Q: The target is (5-formylfuran-3-yl)methyl phosphate synthase from Betaproteobacteria.

Target sequence: MSVNVNASQLNTTQLLISVTTIEEAQIALENGADIIDLKEPSLGALGALPIETIQAIVTYVKNTKNADAKLTSATIGDLPMQPELLLAHVTQLATTGVDIIKIGFFQTDDYQLSLDALKSVAHAGTKLIAVLFAETMYPQGLIAAIKYAGFMGVMLDTAKKNGLTLLDYYSQEQRAIFAKTVLGHNLQLGLAGSLKPQHVALIKEISPSYIGFRGGVCNDNQRNLALDAAKIKAVRKIV

Starting minibinder sequence: SLSAEDVEKAMEQVGDIEGATEEEQEEMLSFLPEVKSMSSEEKLELYEELMRAFQNDSVEEMREIIRKLKERRGR

A: All structures and binding outcomes here are computed, not measured.

Q: What does the binder swap F54→N, in helix 3, do?

A: It brings a large predicted loss, so the starting design remains the template. The binder's F54 rests against target K160, whereas the asparagine variant has no reliable bound arrangement. A small polar amide probably cannot replace a ring lying along the lysine's hydrocarbon stem.

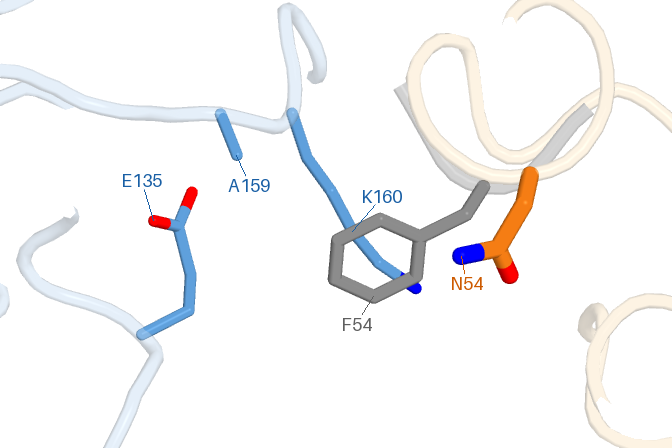
F54→N beside target E135, A159 and K160, with the old side chain gray, the new one orange and target residues blue. Throughout, dashed lines are the polar contacts of just the one model drawn; some don't hold up in repeat predictions, and the text doesn't count them.

Q: What about Y47→F, in the same helix?

A: It comes out far ahead in the prediction and becomes the template. Both rings contact target L79 and P80, but phenylalanine also reaches F106. Elsewhere, binder L2 meets target Q82, binder D6 hydrogen-bonds to target T108, and binder K9 meets target Q107. Losing the hydroxyl may help the ring settle into this nonpolar patch, at least in this sequence.

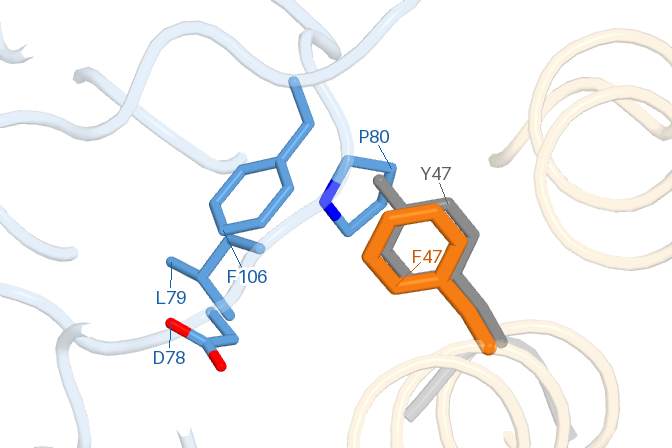
Y47→F with target D78, L79, P80 and F106.

Q: And F54→Y, also in helix 3?

A: This is a better predicted binder, and the swap is kept. Tyrosine lies against target K160 as phenylalanine does, preserving an aromatic face there. Binder Q55 loses a hydrogen bond to the target's G44 backbone and its packing against K161, so the contacts don't explain the gain.

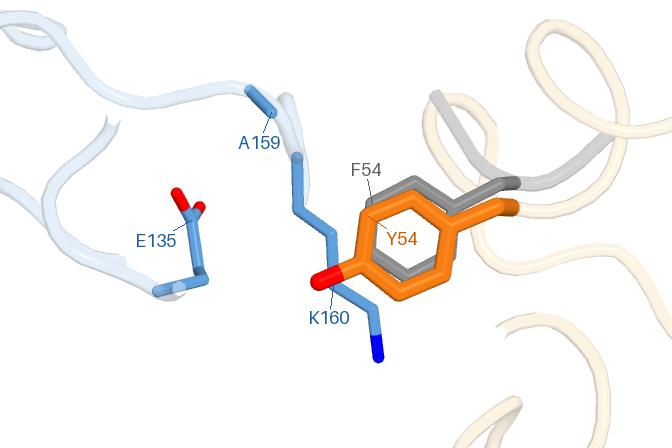
F54→Y with target E135, A159 and K160.

Q: How does L2→V, in the binder's opening loop, fare?

A: It gives a predicted gain and joins the template. Leucine sits against target Q82, while valine sits against P80. The proline ring may be a better partner for a compact nonpolar side chain.

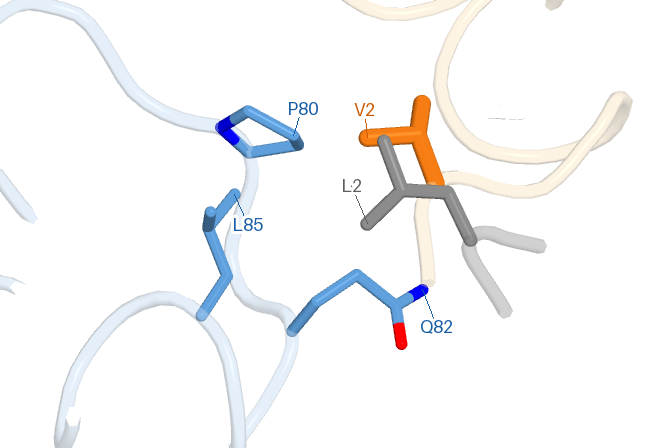
L2→V near target P80, Q82 and L85.

Q: What happens next door with S3→H?

A: The prediction is about level, and serine stays. Serine only grazes target Q82, while the larger histidine leans on it, but that added contact apparently contributes little.

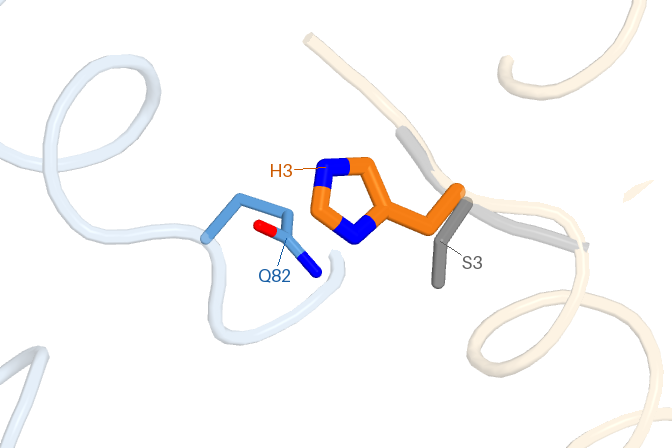
S3→H beside target Q82.

Q: What does Q13→Y do in helix 1?

A: It comes out behind in the prediction and is dropped. Glutamine just brushes target Q107; tyrosine presses against it and hydrogen-bonds to its backbone. However, binder F47 loses contact with target F106, so making room for the new ring may cost more useful packing elsewhere.

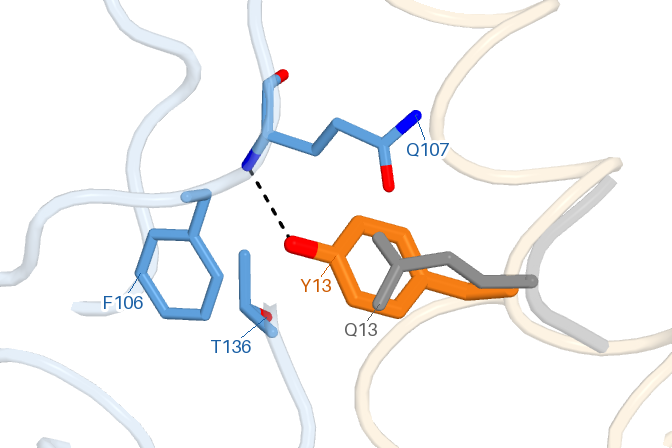
Q13→Y with target F106, Q107 and T136.

Q: And Y54→D, back in helix 3?

A: By the model, this variant is less likely to bind, so tyrosine stays. In the current template the ring covers target A159 and K160, whereas aspartate forms a salt bridge with K160. Binder D16 loses its backbone hydrogen bond to that lysine, and binder L44 and F47 lose target P80 and F106, respectively. Charge pairing seems a poor substitute for the ring's broad surface.

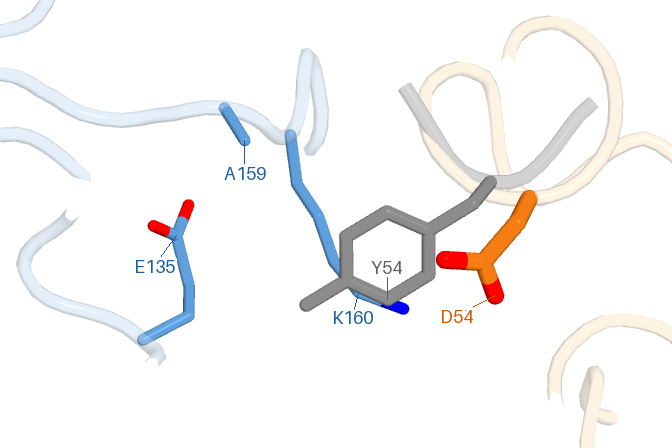
Y54→D with target E135, A159 and K160.

Q: What comes of F47→M in that helix?

A: The result is a far poorer predicted binder, and the template is unchanged. Phenylalanine spans target L79, P80 and F106; with methionine, the binder cannot be placed with confidence. Both are hydrophobic, which suggests that the patch favors a flat, rigid ring over a flexible chain.

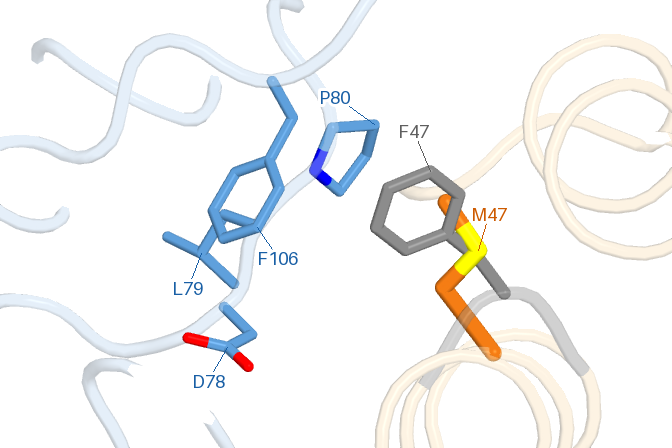
F47→M with target D78, L79, P80 and F106.

Q: This round pairs K9→R in helix 1 with Q55→A in helix 3. How does it go?

A: The pair comes out ahead in the prediction, and both carry forward. Arginine keeps lysine's salt bridge to target D109 and adds packing against Q107 and T108. Alanine gives up glutamine's hydrogen bond to the target's A45 backbone, but still nestles against G44 and A45 and keeps the backbone-to-backbone bond with K161. This round alone cannot assign credit to either swap.

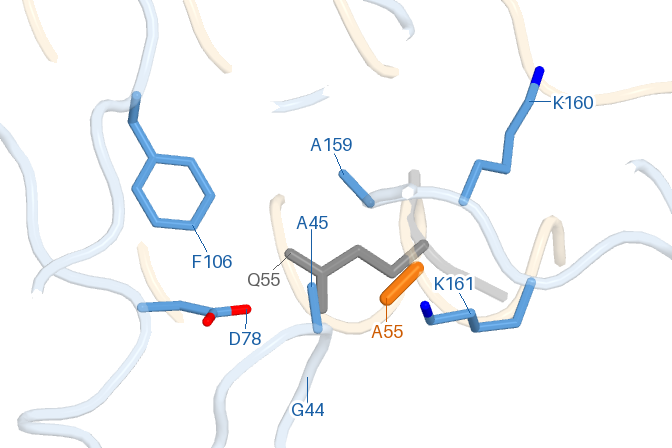
Q55→A with target G44, A45, K161 and nearby residues.

Q: What about D16→E in helix 1?

A: There is no real predicted change, so aspartate remains. Either residue hydrogen-bonds to target K160 through its own backbone, which may be why side-chain length matters little.

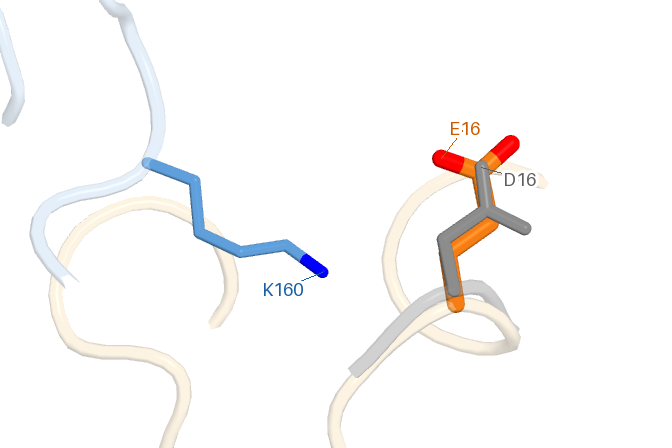
D16→E beside target K160.

Q: And R9→Q, in the same helix?

A: That is a predicted loss, and arginine is retained. Glutamine still touches target Q107 but lacks arginine's contact with T108 and salt bridge to D109. A long, positive side chain seems to suit this loop and its aspartate.

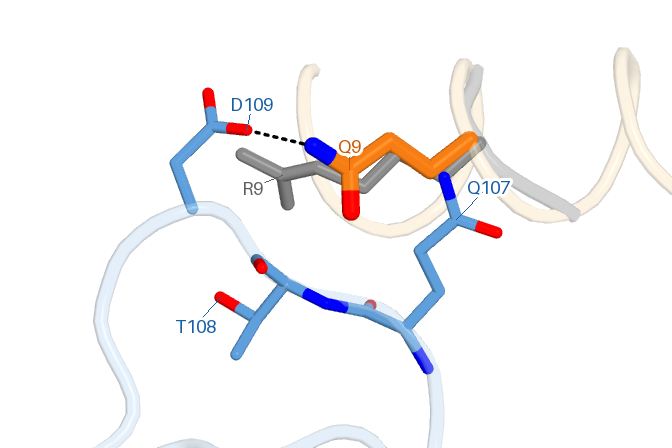
R9→Q with target Q107, T108 and D109.

Q: How does I17→V, in the loop after helix 1, compare?

A: It roughly ties with the template in the prediction and is not adopted. Both side chains merely skim target K160, so trimming one carbon probably changes little at the interface.

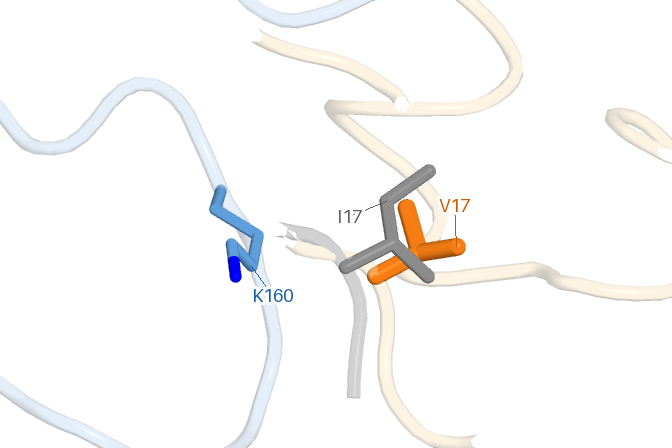
I17→V near target K160.

Q: What does D57→K do in the loop after helix 3?

A: The model makes it far less likely to bind, so aspartate stays. Binder D57 lies against target K160 and N162 and forms a salt bridge with K160. The lysine variant has no dependable placement, plausibly because attraction turns to repulsion beside the target's K160 and K161.

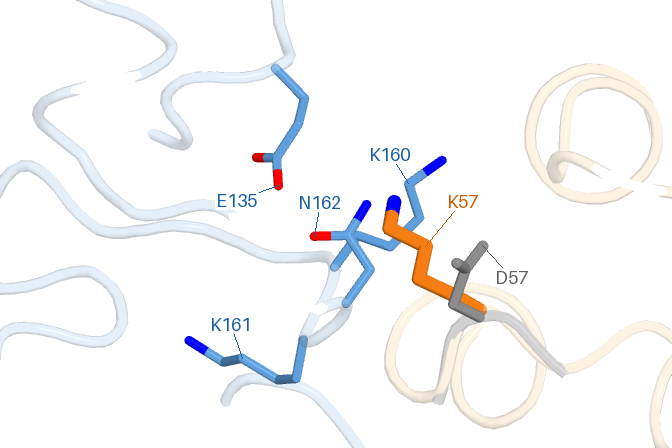
D57→K, with the variant laid onto the earlier design's pose, near target E135, K160, K161 and N162.

Q: What if F47→Y restores the starting residue in helix 3?

A: The prediction hardly moves, and the template keeps phenylalanine. Tyrosine holds target L79 and P80 but loses F106. The large gap between these rings in the second round therefore seems to depend on the rest of the binder, and the target F106 contact alone cannot explain it.

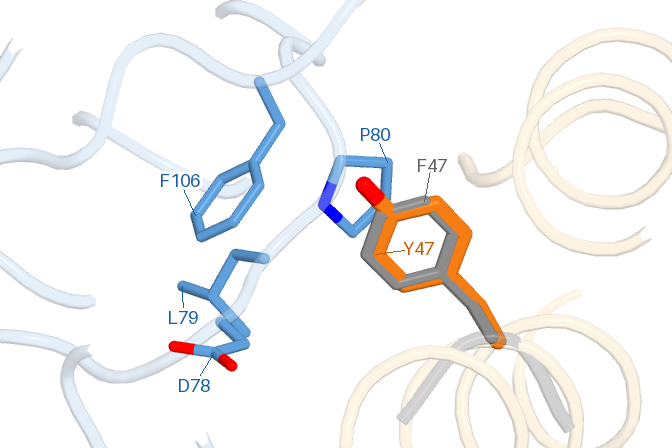
F47→Y with target D78, L79, P80 and F106.

Q: And N56→D, at the end of helix 3?

A: It is neither a predicted gain nor a loss, and asparagine stays. Neither residue makes lasting contact with the target, so the added charge has no evident partner.

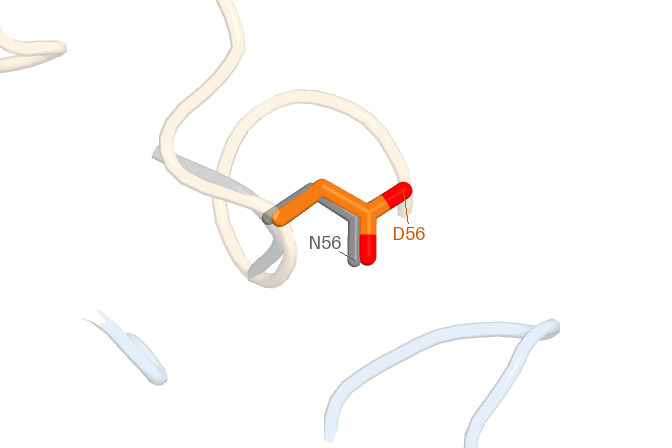
N56→D, with no target residue close enough to be drawn.

Q: How does Y54→I fare in that helix?

A: It makes a poorer predicted binder and is set aside. Isoleucine touches target K160 but, unlike tyrosine, misses A159. Binder D16 trades its backbone hydrogen bond to target K160 for a salt bridge, while binder D57 loses both its packing and its salt bridge there. The ring may help position that lysine among its partners.

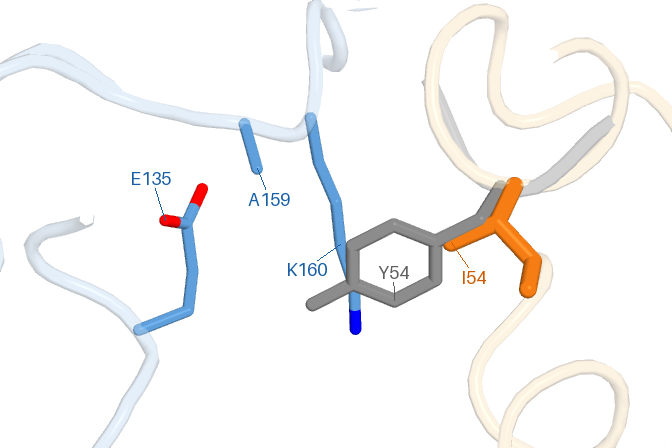
Y54→I with target E135, A159 and K160.

Q: What about two loop swaps together, V2→K and D57→Q?

A: They fall far behind in the prediction, and neither is kept. The binder adopts a different pose. Where valine meets target P80, lysine instead lies against target Y169 and hydrogen-bonds to its backbone. Glutamine finds no stable contact to replace aspartate's hold on target K160 and N162. Either swap, or both, could be responsible.

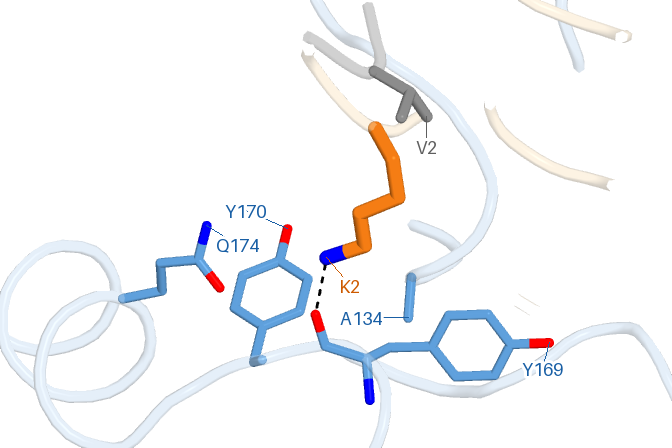
V2→K, with the old binder laid onto the new pose, near target A134, Y169, Y170 and Q174.

Q: And R9→Q in helix 1 with A55→Q in helix 3?

A: The predicted loss is large, and the template stands. Binder Q9 touches target T108 and hydrogen-bonds to D109, but lacks arginine's salt bridge and Q107 contact. Binder Q55 keeps alanine's contacts, adding packing against target K161 and hydrogen bonds to the backbones of P41, G44 and A45. Since R9→Q alone costs less, alanine appears preferable at 55 despite those extra bonds, perhaps because it fits more easily against the target's backbone.

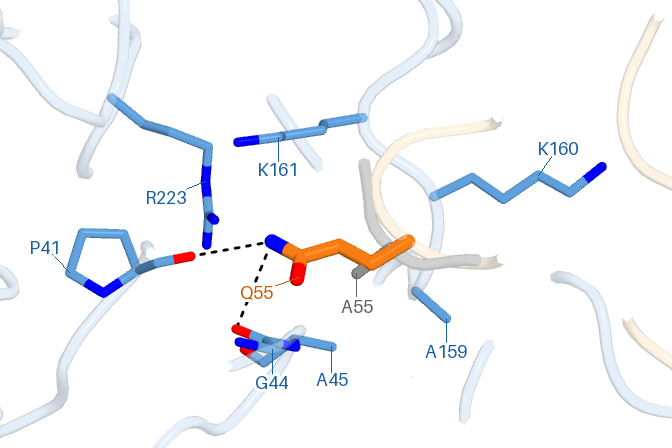
A55→Q with target P41, G44, A45, K161 and nearby residues.

Q: Which design is best overall?

A: The template carrying L2→V, K9→R, Y47→F, F54→Y and Q55→A. It is a far better predicted binder than the start, with a confidently modelled interface.

Its sequence: SVSAEDVERAMEQVGDIEGATEEEQEEMLSFLPEVKSMSSEEKLELFEELMRAYANDSVEEMREIIRKLKERRGR

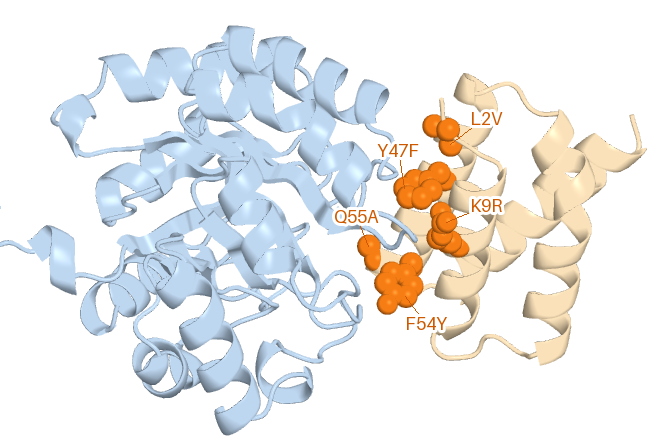
The whole final complex, with the target pale blue, the binder pale orange and side chains that differ from the start as orange spheres.

Q: What does this target want from a binder?

A: The predictions favor aromatic rings at two positions in helix 3. Binder position 47 takes phenylalanine, or tyrosine in the later template, against target L79 and P80, with phenylalanine also reaching F106. Position 54 does best with tyrosine against target A159 and K160. Binder L44 and M51 add nonpolar contacts, though no swap tests them.

Around these, the predictions favor complementary charges: binder R9 for target D109, and binder D57 for target K160. Compact side chains also appear suitable, with valine at 2 against target P80 and probably alanine at 55 against target G44 and A45. The swaps at binder positions 3, 16, 17 and 56 make little difference.

The predictions argue against losing either ring, removing the charge at 9, reversing it at 57, or placing tyrosine at 13. Extra hydrogen bonds alone do not ensure a better predicted binder.